# Tuning a helical minibinder, swap by swap

The starting design was a 63-residue minibinder with three helices, all resting against a bacterial solute-binding protein family 5 domain-containing protein.

Target sequence: MINSHFQAVEKTINDDPLVITFDLERIYTSQIRAYIKGKINFADGTSLALFQHVQIAENGLDITDYRYHYMNADGQMIFRYDNAPHHREIETFPHHKHLQTGLQCAIMPTVKDILREIDLIIMEALI

Starting binder sequence: QPPAGEAETEADFKARVRALYGELAKGYTPAETRAIIIELILDFLAEQSPEVRERVEERRRRQ

A model of the two together, with the target as the first chain:
């Protein structure tokens, strides 16, 4: 269950034509808990720092913690999605999105959602 | 030896893609149009980056 989930995450990343390289590490903390972490580099020099912690639950696999931090070649944030419990005032707590303009409400995205958003950002910058 | 006029500027590339986008949207779905545009972007970036070129060639070999 955990292995097939992380395999699907890596396949989704590898299948994105705008991904040039990626380096992801799986760390298993128990038979029911693990995380995947690393960096994905895109064709335009931007990158995504990815962290996702999962655990086995009664009705499947839970993503308990995540951080998807997208940045330009200089390391400046373009966006970040995470569920760190620091913003209790927002409707989507603990889920939120950071932009250069500030904090937004956001539901938990999938890795596919994140890559789709990045693809659009790269396309819009070059069309 | 470098071909004369090989380097397409980013501005010229953007103008070419915008003109093509209008024609593609008449005949293709939005998803098909995006896929075509992504391939054009990769070709443009591959001319400027050996790393991009190598990855594009690797991906195309797997297909």
């Amino acid at each position: 269950m955990i292995n097939s989930h992380f395999q699907a995450v890596e396949k989704t990343i590898n299948d994105d034509p705008l991904v040039i390289t990626f380096d992801l590490e799986r760390i298993y903390t128990s038979q029911i808990r693990a995380y995947i972490k690393g960096k994905i580099n895109f064709a335009d020099g931007t990158s995504l720092a990815l962290f996702q912690h999962v655990q086995i639950a009664e009705n499947g696999l839970d993503i308990t913690d995540y951080r998807y931090h997208y940045m330009n070649a200089d390391g400046q944030m373009i966006f970040r999605y995470d569920n760190a419990p620091h913003h209790r005032e927002i409707e989507t707590f603990p889920h939120h999105k950071h932009l250069q303009t500030g904090l937004q409400c956001a539901i938990m995205p999938t890795v596919k959602d994140i890559l789709r958003e990045i693809d659009l950002i790269i396309m819009e910058a070059l069309i | 030896q470098p071909p004369a006029g090989e380097a397409e500027t980013e501005a010229d590339f953007k103008a070419r893609v915008r003109a093509l986008y209008g024609e593609l949207a008449k005949g293709y779905t939005p998803a098909e149009t995006r896929a075509i545009i992504i391939e054009l972007i990769l070709d443009f970036l591959a001319e400027q980056s050996p790393e991009v070129r190598e990855r594009v060639e690797e991906r195309r070999r797997r297909q």

Helix 1 met the end of the target chain, around Leu126 and Ile127. Helix 2 laid mostly aliphatic side chains across target Pro17, Leu18, Ala43, Met123 and Leu126. Helix 3 covered target Ile20, on a strand, and made hydrogen bonds nearby. All structures and outcomes here were computed rather than measured.

Each candidate was made from, and compared with, the best design so far, called the reference.

## 1. Binder positions 34 and 42

Assuming the binder acquired p.Arg34Tyr + p.Leu42Phe, the complex was predicted to be far less stable. In the reference, binder Arg34 lay against target Met123, and binder Leu42 against target Pro17 and Leu18. Rigid aromatic rings may fit poorly where more adaptable chains had been, but the candidate gave no reliable pose to confirm this.

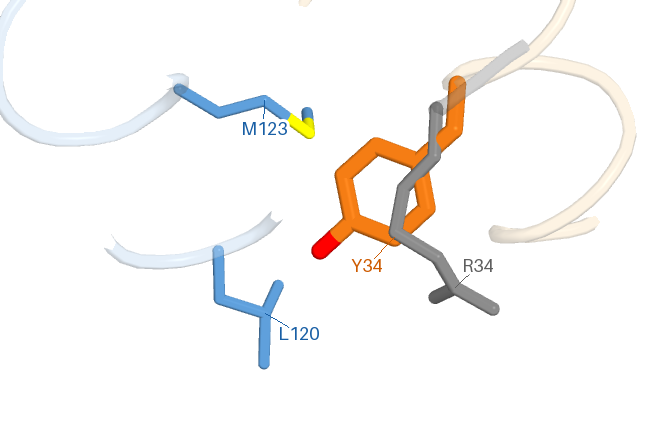
The p.Arg34Tyr swap overlaid on the reference pose, with the old side chain gray, the new one orange, and target Leu120 and Met123 blue. These views use one predicted model apiece and draw its polar contacts as dashes; only those that persist from model to model count as bonds in the text.

## 2. Binder positions 14 and 37

The takeaway for p.Lys14Leu + p.Ile37Leu: predicted binding deteriorated sharply. Binder Lys14 had hydrogen-bonded to the backbone of target Ala125 while touching Leu126 and Ile127, and binder Ile37 had met target Met123. One swap removed a polar tip and the other moved a branch point. With the candidate's placement uncertain, neither could be singled out.

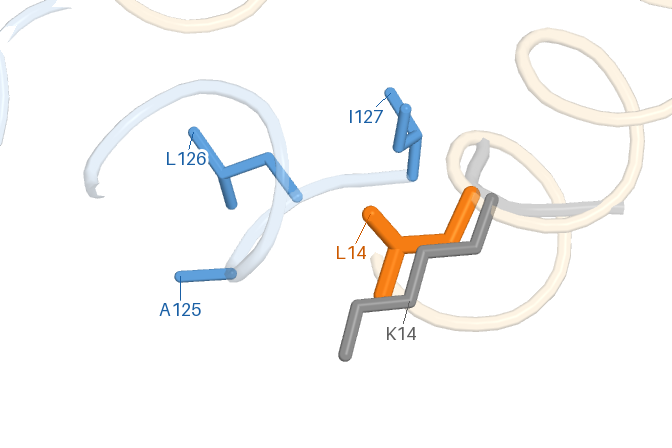
The p.Lys14Leu swap on the reference pose, beside target Ala125, Leu126 and Ile127.

## 3. Binder positions 52 and 55

The p.Val52Thr + p.Arg55Ser candidate's predicted affinity sank far below the reference's, and no dependable pose emerged. Binder Arg55 had rested on target Ile20 and hydrogen-bonded to Asn14 and the backbones of Asn14 and Val19, a span probably beyond serine. Threonine also put a hydroxyl where binder Val52 had met nonpolar target Ile20 and Ala43.

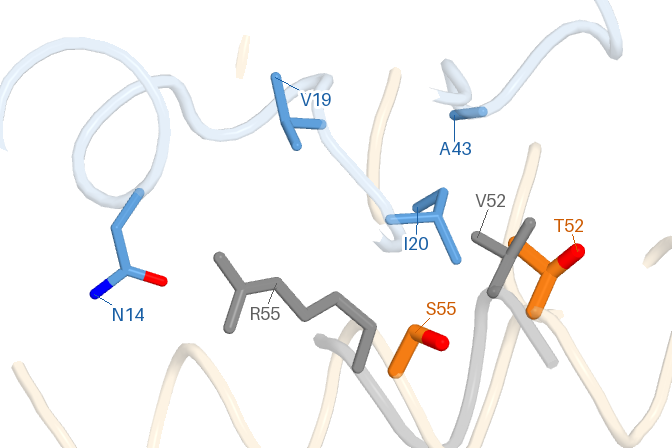
The p.Val52Thr + p.Arg55Ser swaps on the reference pose, with target Asn14, Val19, Ile20 and Ala43.

## 4. Binder positions 18 and 55

Next came p.Arg18Val + p.Arg55Trp. This binder was predicted to bind far more weakly than the reference and could not be placed with confidence. Binder Arg18 had touched target Ile127 and hydrogen-bonded to its backbone. Valine's side chain cannot donate such a bond, and tryptophan has one donor where binder Arg55 had several, so either swap could have hurt.

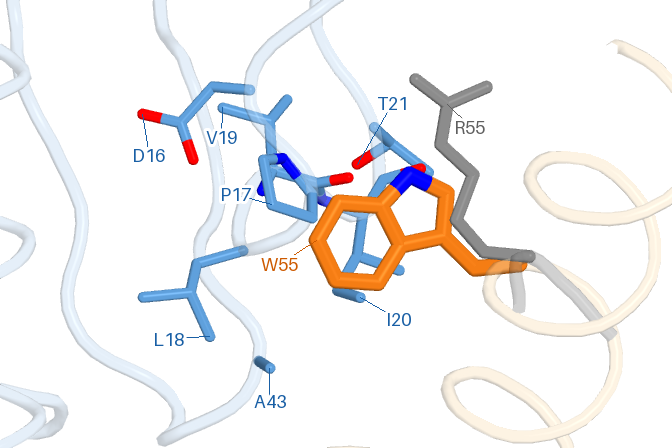
The p.Arg55Trp swap on the reference pose, near target Asp16 through Thr21 and Ala43.

## 5. Binder positions 10 and 14

In silico, p.Glu10Leu + p.Lys14Gln was expected to raise affinity greatly. Binder Leu10 only grazed target Leu126, where glutamate had packed. Binder Gln14 kept contact with target Leu126 and Ile127 but lacked lysine's hydrogen bond, while binder Ile37 and Ile41 newly reached target Ile127.

Removing two charges may have helped the target's hydrophobic tail settle against the binder. Evidently, the bond to target Ala125 was dispensable here. This candidate replaced the starting design as the reference.

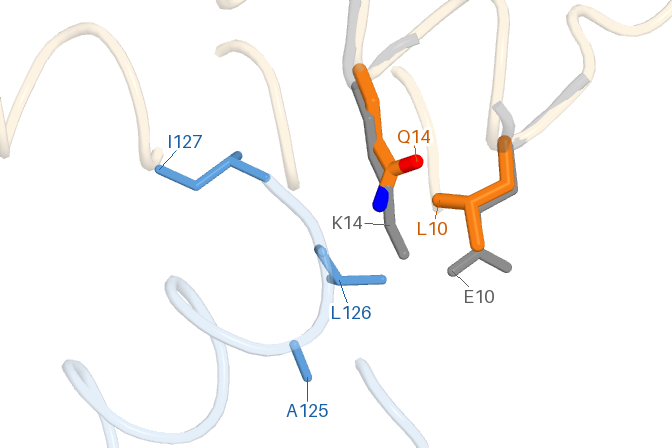
The p.Glu10Leu + p.Lys14Gln swaps beside target Ala125, Leu126 and Ile127.

## 6. Binder positions 34 and 42

When p.Arg34Val + p.Leu42Glu was introduced into the reference, predicted binding was greatly weakened. Binder Val34 still met target Met123, but binder Glu42 kept only target Pro17, losing Leu18. The pose shifted, separating binder Ile37 from target Ile127 and binder Leu45 from target Ala43. Stripping water from a carboxylate is costly, so glutamate plausibly suited this nonpolar patch poorly, although valine may have contributed.

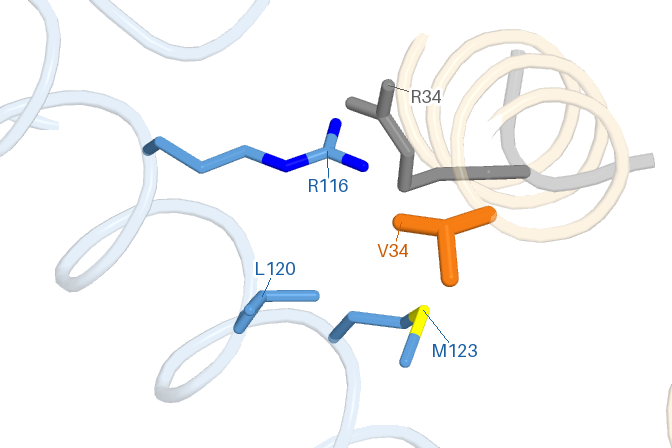
The p.Arg34Val swap with target Arg116, Leu120 and Met123.

## 7. Binder positions 10 and 45

With p.Leu10Arg + p.Leu45Val, the complex was predicted to be much less stable, and its geometry was uncertain. Binder Leu45 had bridged target Ala43 and Leu126, a gap that the shorter valine might not span. Arginine also returned a charge to a position that had brushed target Leu126.

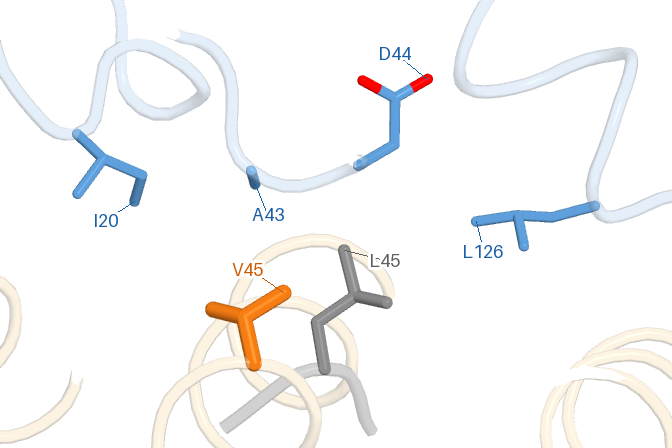
The p.Leu45Val swap with target Ile20, Ala43, Asp44 and Leu126.

## 8. Binder positions 10 and 42

The verdict on p.Leu10Glu + p.Leu42Ala: computed binding deteriorated severely, leaving no trustworthy pose. Glutamate restored the starting residue near target Leu126, while alanine cut away most of the side chain covering target Pro17 and Leu18. Lost hydrophobic coverage was a reasonable explanation, though inseparable from the restored charge.

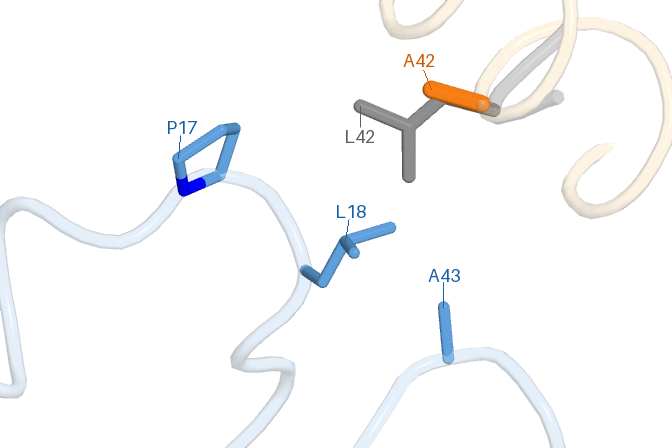
The p.Leu42Ala swap on the reference pose, near target Pro17, Leu18 and Ala43.

## 9. Binder positions 10 and 38

The p.Leu10Val + p.Ile38Ser candidate's modelled affinity fell far below the reference's. Binder Leu10 had made only glancing contact, whereas binder Ile38 had joined target Pro17, Leu18 and Met123. A small, polar serine probably left that junction underfilled, though no convincing complex was available to inspect.

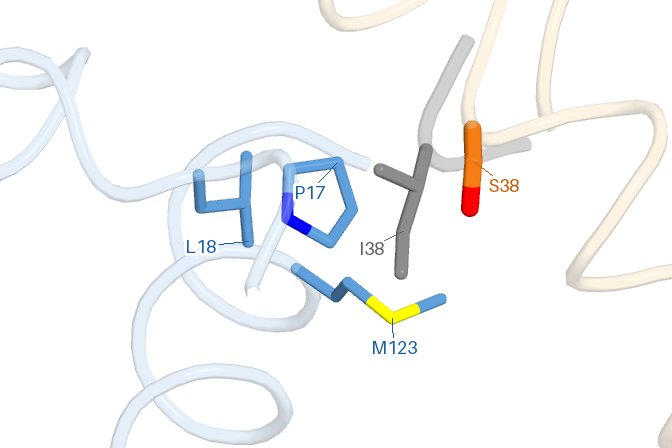
The p.Ile38Ser swap on the reference pose, with target Pro17, Leu18 and Met123.

## 10. Binder positions 12, 14, 25 and 42

The next candidate carried p.Asp12Glu + p.Gln14Leu + p.Ala25Asp + p.Leu42Glu. It was predicted to bind far more weakly, with no clear placement. Binder positions 12 and 25 had lacked steady target contacts. Suspicion therefore fell on leucine beside target Leu126 and Ile127, and glutamate beside target Pro17 and Leu18. Both had appeared in earlier losing candidates, though never alone.

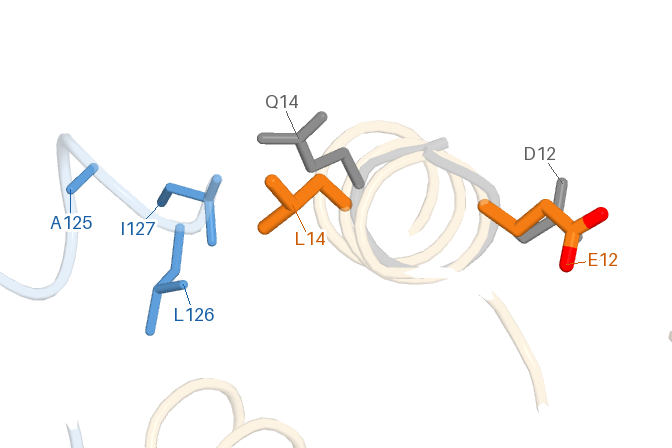
The p.Asp12Glu + p.Gln14Leu swaps on the reference pose, with target Ala125, Leu126 and Ile127.

## 11. Binder positions 17, 42, 52 and 55

In silico, p.Val17Ile + p.Leu42Ser + p.Val52Asn + p.Arg55Trp was expected to lower affinity steeply. Isoleucine added bulk near target Ile127, two polar residues replaced hydrophobic ones facing target Pro17, Leu18, Ile20 and Ala43, and the hydrogen-bonding arginine was gone again. Without a credible pose, these effects could not be disentangled.

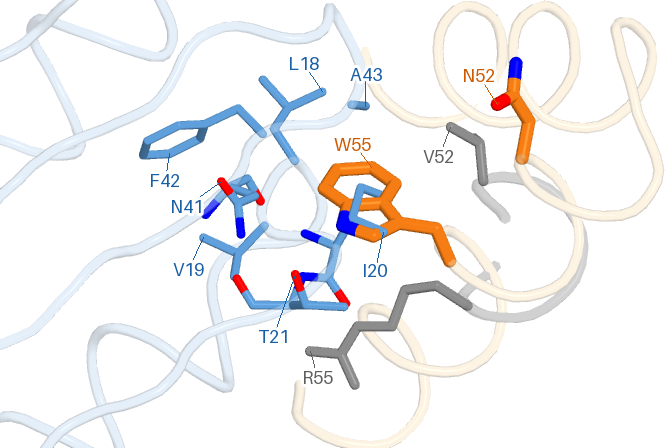
The p.Val52Asn + p.Arg55Trp swaps on the reference pose, near target Leu18 through Thr21 and Asn41 through Ala43.

## 12. Binder positions 17 and 45

When p.Val17Leu + p.Leu45Tyr entered the reference, predicted binding improved. Binder Leu17 reached target Leu126 as well as Ile127, while binder Tyr45 kept target Ala43 and traded Leu126 for Asp44.

Elsewhere, binder Phe13 gained contact with target Leu126, and binder Gln14 formed a hydrogen bond to the target's Ala125 backbone. Target Ile127 left binder Gln14, Ile37 and Ile41 and met Arg18. The longer side chains may have reseated the target's tail along helix 1. Both swaps were carried forward.

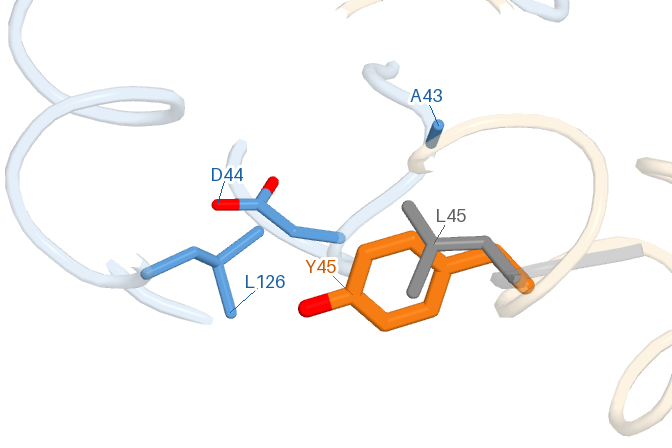
The p.Leu45Tyr swap with target Ala43, Asp44 and Leu126.

## 13. Binder positions 14, 18, 21 and 41

Once the binder acquired p.Gln14Ile + p.Arg18Tyr + p.Tyr21Asn + p.Ile41Val, the modelled complex became far less stable. Binder positions 14, 18 and 21 lost all steady contact with the target's tail, including hydrogen bonds to the Ala125 and Ile127 backbones. The pose moved, and binder Leu17 also let go. Since binder Val41 retained target Met123 and Leu126, the damage seemed to center on helix 1.

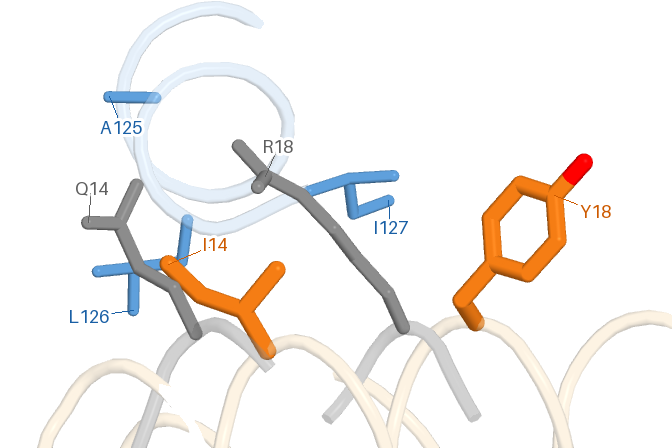
The p.Gln14Ile + p.Arg18Tyr swaps with target Ala125, Leu126 and Ile127.

## 14. Binder positions 18 and 55

The takeaway for p.Arg18Ile + p.Arg55Val: predicted binding deteriorated. The new side chains still touched target Ile127 and Ile20, respectively, but both arginines' hydrogen bonds vanished, and binder Leu42 and Glu51 lost contacts too. Binder Arg59 formed new bonds to the target backbone at Pro17 and Val19, perhaps compensating in part.

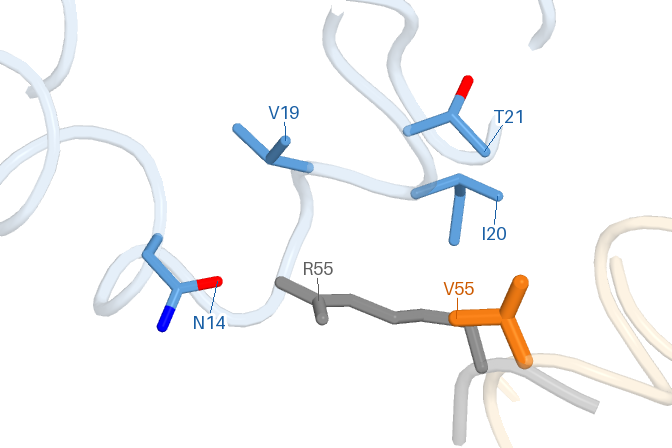
The p.Arg55Val swap with target Asn14, Val19, Ile20 and Thr21.

## 15. Binder positions 7, 25, 27 and 51

The p.Ala7Pro + p.Ala25Arg + p.Gly27Leu + p.Glu51Val candidate's predicted affinity rose above the reference's. The contacts did not explain why: binder Val51 merely brushed target Ile20 and Thr21, where glutamate had packed, and the other positions had no steady target contact before or after. Proline may have stiffened its loop, or replacing glycine may have steadied helix 1. All four swaps joined the reference.

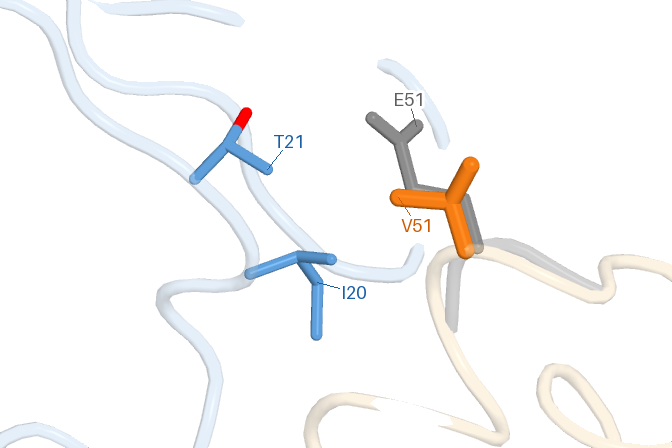
The p.Glu51Val swap beside target Ile20 and Thr21.

## 16. Binder positions 13 and 21

The p.Phe13Met + p.Tyr21Asn candidate was evaluated and predicted to bind more weakly than the reference. Binder Met13 lost phenylalanine's contact with target Leu126. Binder Asn21 scarcely reached target Ile127, where tyrosine had rested, and binder Leu17 lost that partner too. The two rings probably helped enclose the hydrophobic tail. Neither swap was kept.

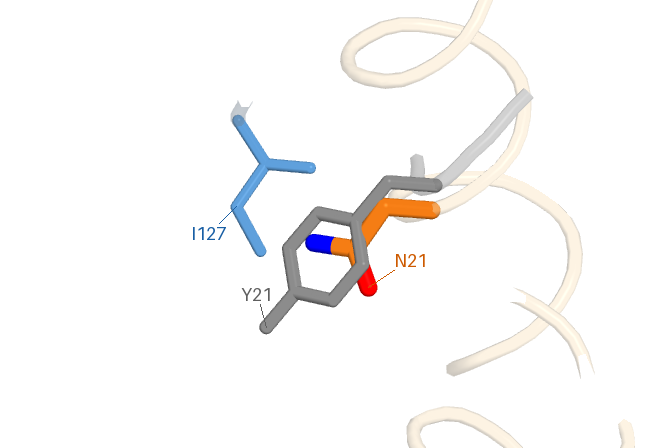
The p.Tyr21Asn swap beside target Ile127.

## The resulting design and what the target favors

Candidate 15 was the best overall, with far better predicted binding than the start. It combined the swaps from candidates 5, 12 and 15, and its interface was modelled with confidence.

Final binder sequence: QPPAGEPETLADFQARLRALYGELRKLYTPAETRAIIIELILDFYAEQSPVVRERVEERRRRQ

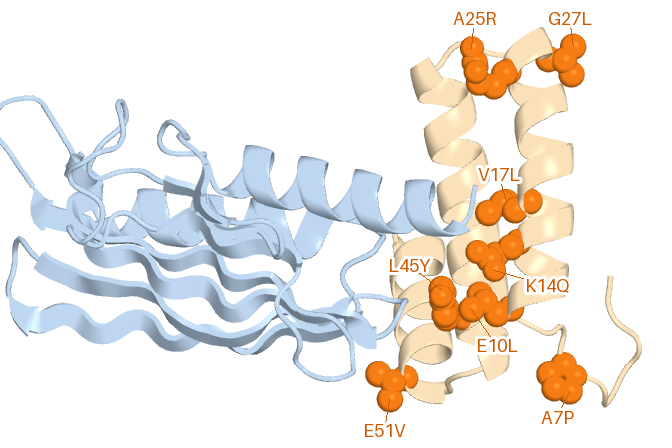
The whole final complex, with the target pale blue, the binder pale orange, and side chains that differ from the start as orange spheres.

Because swaps always came in groups, preferences at single positions remain inferences. Around target Leu126 and Ile127, the predictions favored a roomy hydrophobic lining of binder Phe13, Leu17 and Tyr21, with Gln14 and Arg18 hydrogen-bonding to the target backbone and an uncharged Leu10 at the edge.

In the middle, they favored aliphatic binder Ile37, Ile38, Ile41 and Leu42 across target Pro17, Leu18, Met123 and Leu126. Alongside, binder Arg34 rested on target Met123, and binder Tyr45 reached target Ala43 and Asp44. On helix 3, they favored nonpolar Val52 against target Ile20, with binder Arg55 and Arg59 donating hydrogen bonds along the target's Asn14 to Val19 stretch.

The predictions argued against small or polar residues at binder positions 38 and 42, an aromatic ring at 42, shortening position 45, removing the rings at 13 and 21, and giving up the long hydrogen-bond donors at 14, 18 and 55.